The nanobody in this study covered a largely hydrophobic surface on a polymerase beta nucleotidyltransferase domain-containing protein from Thermoproteaceae. Several helices, a short strand and the neighboring loops formed the site, mixing small aliphatic side chains with exposed backbone and a few acidic groups. Nothing here was measured in an experiment; all structures and binding effects were computational predictions.

Target sequence: MRLVYRIDVETALERIRPILSKRRLAVLFGSALYSQEVHDIDILIDGRDLEEALRLAAELELAIRAPADVVPLELAPPCLVAEALAKGVIITADPDYLDGAAYLAVGQCQDLLLKLREVGIIL

Starting nanobody: EVQLVESGGGLVQPGGSLRLSCAASGRTFIINRMGWFRQAPGKGRELVASIIDYNSSTYYPDSVEGRFTISRDNAKRMVYLQMNSLRAEDTAVYYCAAERGGIFGGEYDYWGQGTQVTVSS

Co-folded model of the target and the binder:
Amino acid sequence: MRLVYRIDVETALERIRPILSKRRLAVLFGSALYSQEVHDIDILIDGRDLEEALRLAAELELAIRAPADVVPLELAPPCLVAEALAKGVIITADPDYLDGAAYLAVGQCQDLLLKLREVGIIL
Amino acid sequence: EVQLVESGGGLVQPGGSLRLSCAASGRTFIINRMGWFRQAPGKGRELVASIIDYNSSTYYPDSVEGRFTISRDNAKRMVYLQMNSLRAEDTAVYYCAAERGGIFGGEYDYWGQGTQVTVSS
């Protein structure tokens, strides 16, 4: 059974922003954009270091008193990255890194969709 | 779920100054960019200033560069437009607007009802 947490997302962002301020990219995405009651807070970050992401998630959890899920951009599905960048709340970003990540994620997501359409999984 | 309310419009002489205010309420954390637009009678809306939330980067078109300044006070959920050296051509209804989402912006999702600025000799 997973607990549901009621989170004031604006307050949570104020608490986690200093922790994330040195990242090249940090984006809030997922259900917290739309609901006050969530199982966790989802954060996309730069890089591909899973161990670092797990340590960061633990630090964020202490700051907000709710579970956090930290996803390294280079380990995430490209369509998840594209949607997070398109709709998420940018906590911090290096502009050049953000532009490059967006360009790559959109291209990779479009290529995946074309391949799925080619094999008949989607129209 | 985001509401925007402008204030501070009025009548001012050419060369004068005016400061517009925009109060944001609701789920304001979703806003990545705030902007000021203006619309003169019979014309389309024109962007005159914008500010990006996460880095405070600003933009101004040539028509107002050096005369208008956008700023914000996050503690009060306020965005301002300082307009200096006003000209008759600046006469318009001014709108505060907010863009949700990330980097694929350019479309403003939330709009205030506008405040009239009239520059008259």

Residues are numbered sequentially along each chain, without an antibody numbering scheme. All mutations were in the binder, and each round was compared with the parent sequence, the best design up to that point.

The first round combined I30F/I103L. Binder I30, in CDR1, only grazed target L33 and V89, while I103, in CDR3, lay against target L98 and A102 and shared a backbone hydrogen bond with L85. The variant ranked far worse, and no reliable binding pose emerged. Hydrophobic replacements can still differ in bulk and branching, so either may have fitted poorly.

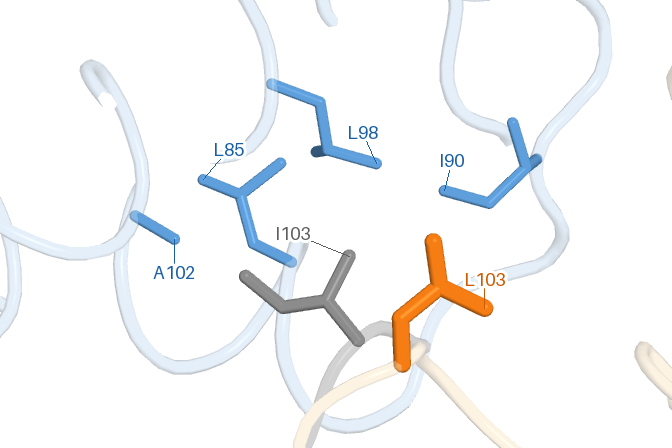
I103L near target L85, I90, L98 and A102, with the old side chain in gray, the new one in orange and target residues in blue. Here and below, any dashes link polar atoms that lie close in one sampled model; the description keeps to bonds found in a majority of the models.

Next came R27V/Y54F. In CDR1, R27 hydrogen-bonded to the backbone of target L33 and rested on Y34; in CDR2, Y54 covered target I90, T92 and A93. Predicted affinity decreased sharply, and the complex could not be modelled with confidence. Valine lacks arginine's reach and side-chain donors, a plausible cost, though the lost tyrosine hydroxyl may also have mattered.

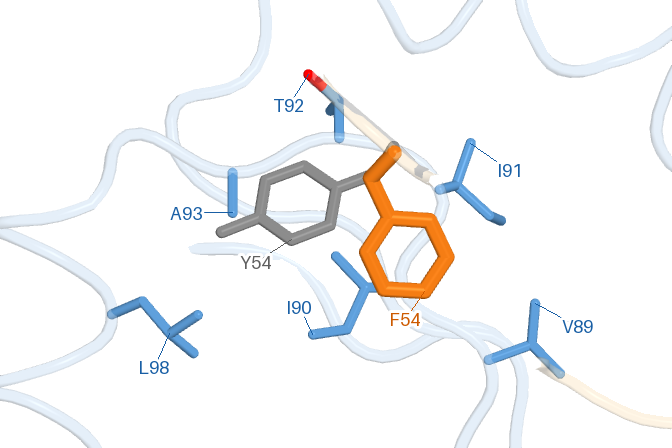
Y54F overlaid on the parent pose, beside target I90, T92 and A93.

R33S/I103Y paired a CDR1 arginine that had no stable target contact with the isoleucine lying on target L98 and A102. This was predicted to be advantageous, and the variant became the parent sequence. S33 made no lasting contact either. Y103 kept the earlier interactions, added packing against target L85 and D99, and hydrogen-bonded to D99. Tyrosine probably suited a hydrophobic patch with an acidic rim, although a contribution from R33S could not be excluded.

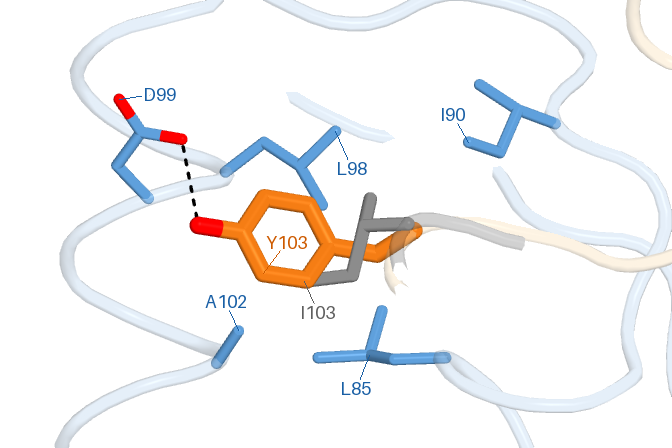
I103Y among target L85, L98, D99 and A102.

In N32Y/Y54L, the CDR1 asparagine had been hydrogen-bonding to the backbone of target G88 and I90, and Y54 had been lying along the strand at I90, T92 and A93. The pair ranked far worse, with no dependable pose. A bulky ring would struggle to reproduce the bonds of a small amide, and leucine offers no flat face to lay on a strand.

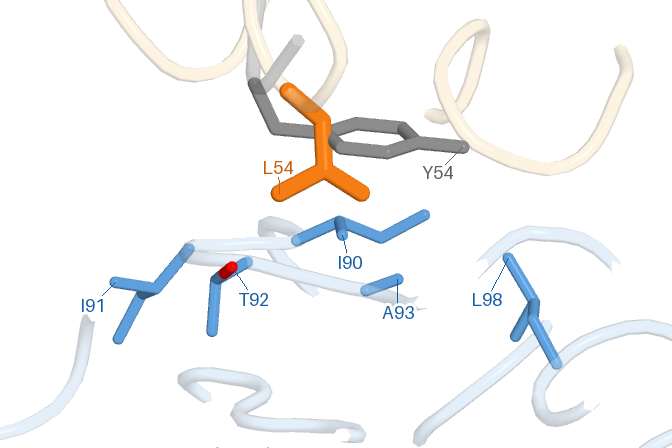
Y54L superimposed on the parent pose, near target I90, T92 and A93.

The following round tested F29N/R100E. Binder F29, in CDR1, nestled among target V9, E10, L13 and L28, whereas R100, in CDR3, brushed target Y34 and K87. The mutations were predicted to be severely damaging, leaving the binder's placement uncertain. Putting a small polar group in a mostly hydrophobic hollow was a likely liability, but the charge reversal could have contributed too.

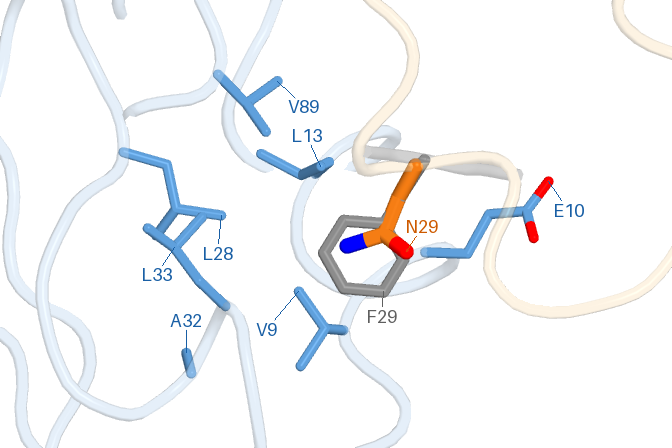
F29N placed on the parent pose, with target V9, E10, L13 and L28.

R27F/D53E replaced the arginine that now bonded to the backbone of target A32 and L33 and leaned on Y34, along with a CDR2 aspartate at the fringe of target R17. A large decrease in predicted affinity followed, and no pose was convincing. Phenylalanine might pack against a tyrosine, but it cannot donate hydrogen bonds to backbone carbonyls.

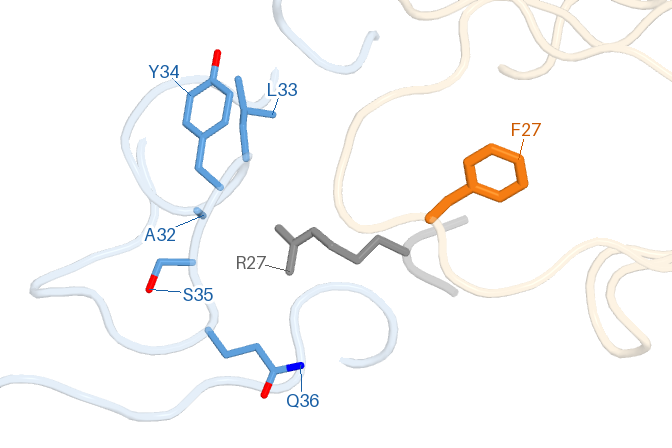
R27F overlaid on the parent pose, beside target A32, L33 and Y34.

N32Q/G102E altered two residues that bonded to the target's main chain: N32 at G88 and I90, and G102, through its own CDR3 backbone, at A86 and G88. The design ranked far worse and could not be positioned reliably. Such bonds need precise spacing, which a longer amide or a side chain in place of glycine could have upset.

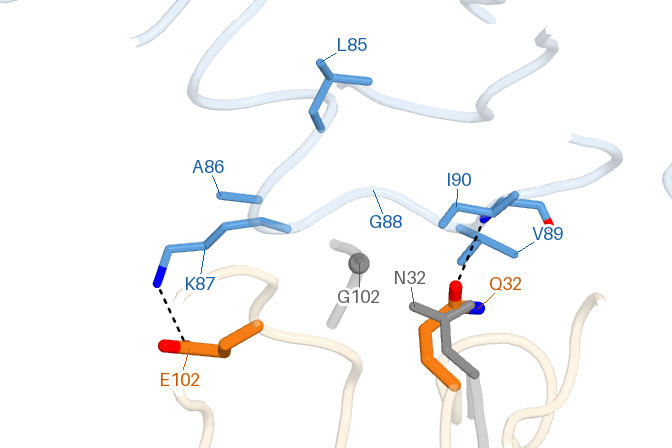
N32Q/G102E near target A86, G88 and I90.

R27W/Y103W put tryptophan in place of the arginine at target A32, L33 and Y34 and the tyrosine at target L85, L98, D99 and A102. This was predicted to be highly damaging, and no trustworthy complex formed. The larger rings probably could not reproduce the original hydrogen-bond geometry at one or both sites.

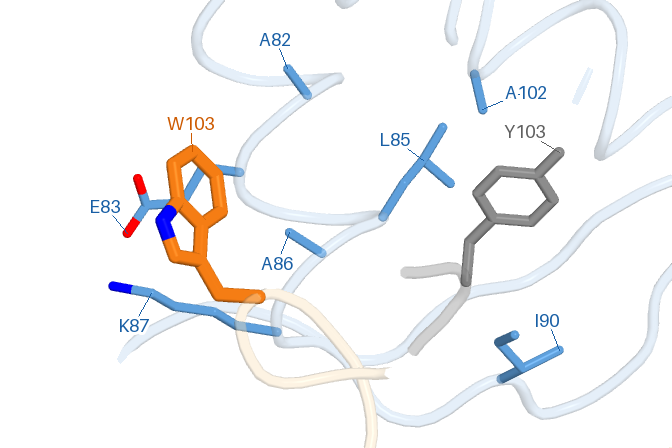
Y103W laid onto the parent pose, near target L85, A86 and A102.

D53N/S56D changed two CDR2 residues: D53 was in marginal contact with target R17, and S56 had no consistent partner. Predicted affinity increased, and both mutations entered the parent sequence. Neither new residue engaged the target steadily, and binder G102 lost its backbone bond to target G88, so the contacts did not explain the gain.

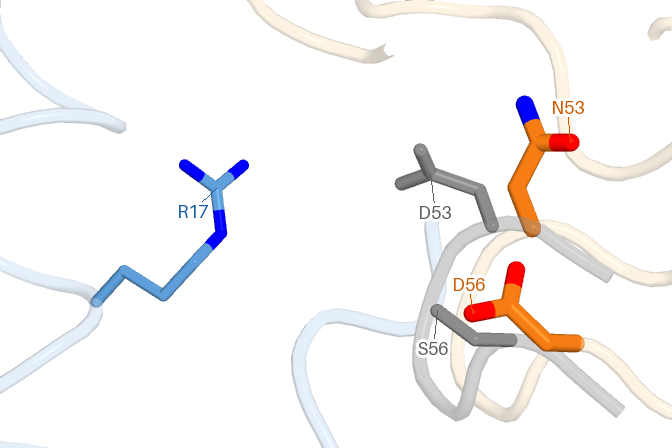
D53N/S56D with target R17.

F29W/Y54H exchanged two aromatics, F29 on target V9, E10 and L13, and Y54, then on target I90 and A93. The variant ranked worse. W29 gained hydrogen bonds to target E10 and the A32 backbone and reached Q36, but left L13; H54 retained only I90. Binder T28 also bonded to target E10. The added polar contacts apparently did not repay the lost hydrophobic packing.

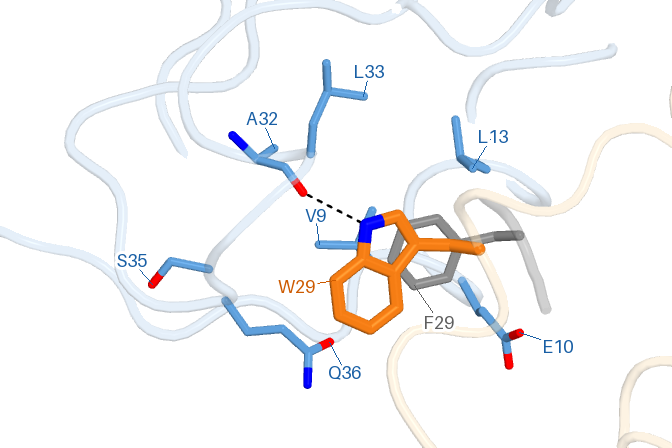
F29W among target V9, E10, L13, A32 and Q36.

I52E/E99R involved a CDR2 isoleucine and a CDR3 glutamate, neither in sustained contact with the target. Predicted affinity increased greatly, and this became the new parent sequence. E52 and R99 made no steady target contacts either. An effect on loop conformation or electrostatics was conceivable, but the interface offered no direct explanation.

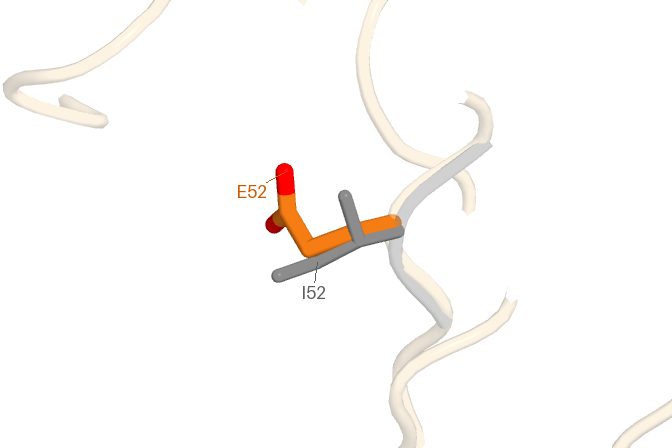
I52E, with no target residue close enough to be drawn.

Y54T/Y103F replaced the tyrosine on target I90, T92 and A93 and the one that packed around target L98 and bonded to D99. The result ranked far worse, without a credible pose. Threonine would cover less of the strand, and phenylalanine lacks the hydroxyl to reach target D99; the two costs could not be separated.

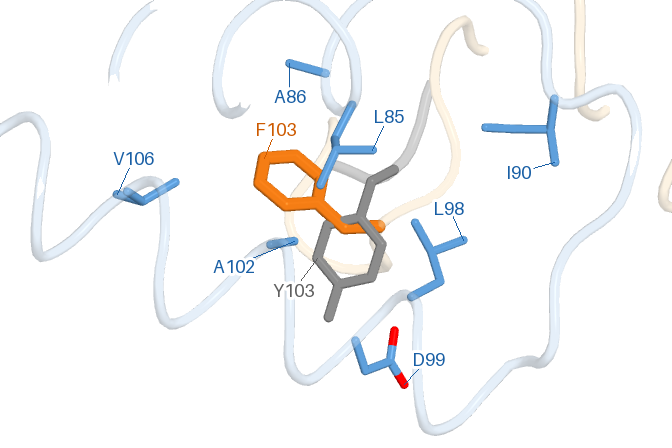
Y103F beside target L85, L98, D99 and A102.

N32R/Y54F revisited the asparagine bonded to the backbone of target G88 and I90 and the tyrosine over I90, T92 and A93. It was predicted to be strongly damaging. R32 found no stable partner, and F54 kept target I90 and A93 but lost T92, while binder T28 gained a bond to target E10. Arginine was probably too long for the asparagine's role, and phenylalanine covered the strand less fully.

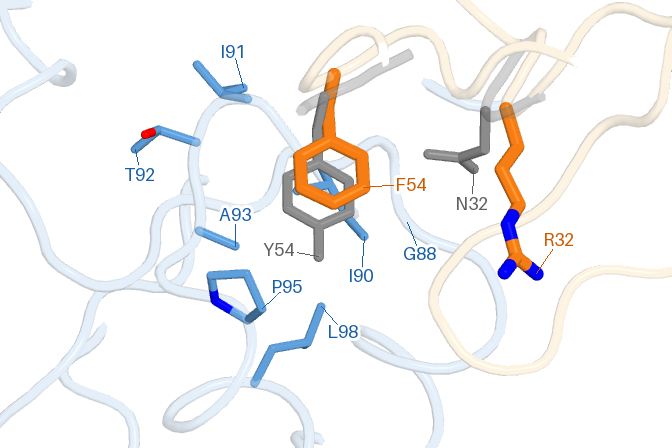
N32R/Y54F near target G88, I90, T92 and A93.

Both G101R/F104M mutations lay in CDR3, where G101 skimmed target A86 and F104 sat on target A86, A102 and V106. Predicted affinity decreased steeply. R101 still only skimmed A86, and M104 held no lasting contact. A rigid ring seemed to suit these small hydrophobic residues better than a flexible chain, though the glycine replacement may have shared the blame.

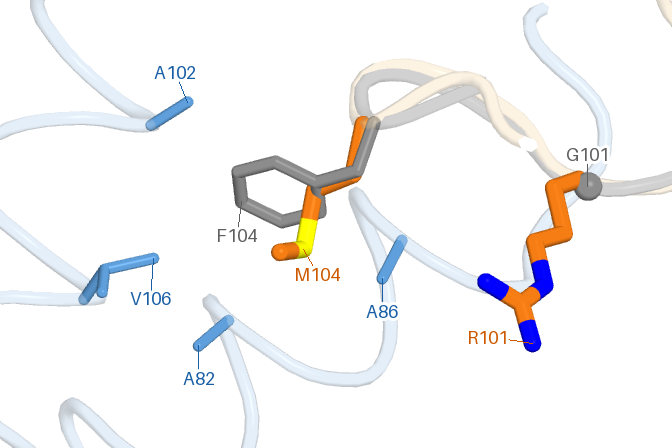
G101R/F104M with target A82, A86, A102 and V106.

F29Y/G101R added a hydroxyl to the ring on target V9, E10 and L13, and again replaced the glycine at the edge of target A86. This design ranked worse. Y29 kept its packing, added target L28 and bonded to the A32 backbone, as did binder R27; R101 gained nothing. The contacts did not account for the decline, which might have reflected the cost of burying a hydroxyl or of losing glycine's flexibility.

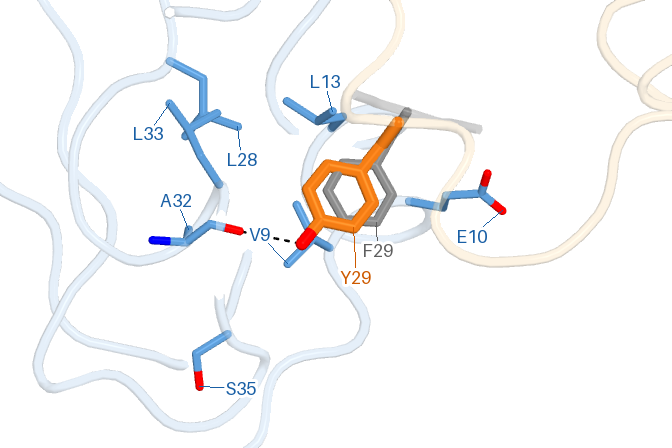
F29Y among target V9, E10, L13, L28 and A32.

Y54N/G102P changed the tyrosine on target I90, T92 and A93 and the glycine whose backbone bonded to target A86. The combination was predicted to be very damaging, and the pose became unreliable. Proline has no backbone NH and restricts loop shape, while asparagine offers little packing surface.

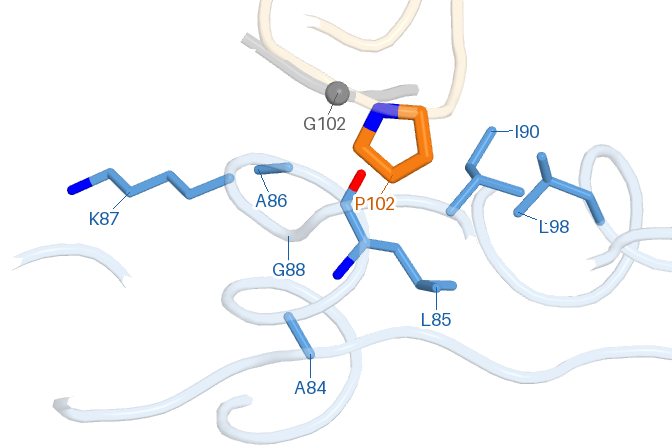
G102P beside target L85, A86 and G88.

Y54L/G101R brought together two previously tried mutations, at the tyrosine covering target I90, T92 and A93 and the glycine near target A86. Predicted affinity decreased heavily, with no well-defined complex. Since other G101R variants had kept a pose, losing the ring at binder position 54 was the likelier cause of that uncertainty.

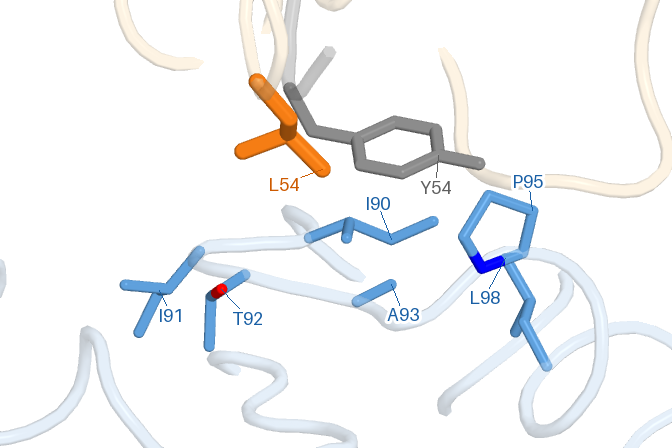
Y54L near target I90, T92 and A93.

In Y54R/R100Y, the same tyrosine on the target strand was replaced together with R100, which by then hydrogen-bonded to the backbone of target L33. The variant ranked far worse and yielded no secure pose. A flexible, charged side chain probably matched the strand poorly, and tyrosine may have been unable to preserve the bond to target L33.

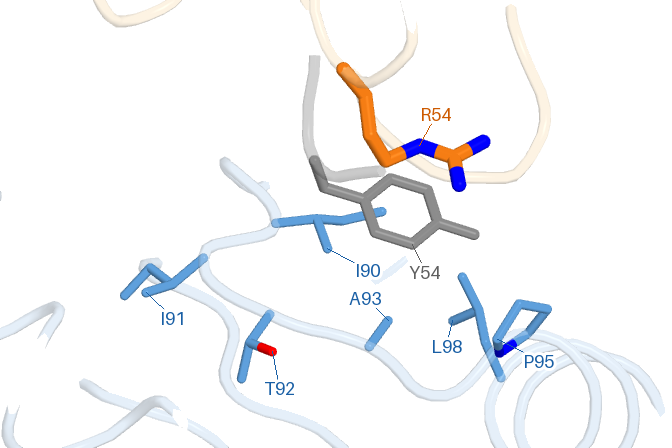
Y54R overlaid with target I90, T92 and A93.

The best design was therefore the parent sequence established in round eleven, carrying R33S/I52E/D53N/S56D/E99R/I103Y. It ranked far better than the starting nanobody, and its interface was predicted with confidence.

Final nanobody: EVQLVESGGGLVQPGGSLRLSCAASGRTFIINSMGWFRQAPGKGRELVASIENYNDSTYYPDSVEGRFTISRDNAKRMVYLQMNSLRAEDTAVYYCAARRGGYFGGEYDYWGQGTQVTVSS

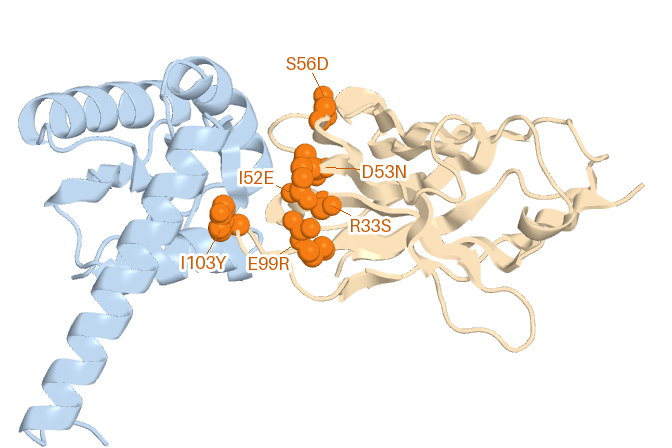
The final complex, with the target in pale blue, the binder in pale orange and side chains that differ from the start as orange spheres.

Overall, the predictions favored aromatic residues at four binder positions: F29 on target V9, E10 and L13; Y54 on I90, T92 and A93; Y103 on L85, L98 and A102, with a hydrogen bond to D99; and F104 on A86, A102 and V106. They also favored keeping the bonds to the target's backbone, from the short amide of N32 to G88 and I90, from the long R27 and R100 to L33, and from the main chains of G102 and Y103 to A86 and L85. Binder I30 packed on target L33, and framework R77, never mutated, formed a salt bridge with target E10.

The changes to avoid were resizing those aromatics, adding or removing their hydroxyls, replacing the backbone-binding residues and substituting the CDR3 glycines, although every mutation was tested in a pair and individual effects remained inferences. Apart from Y103, the mutations in the favored designs were polar or charged residues at positions with little or no direct target contact.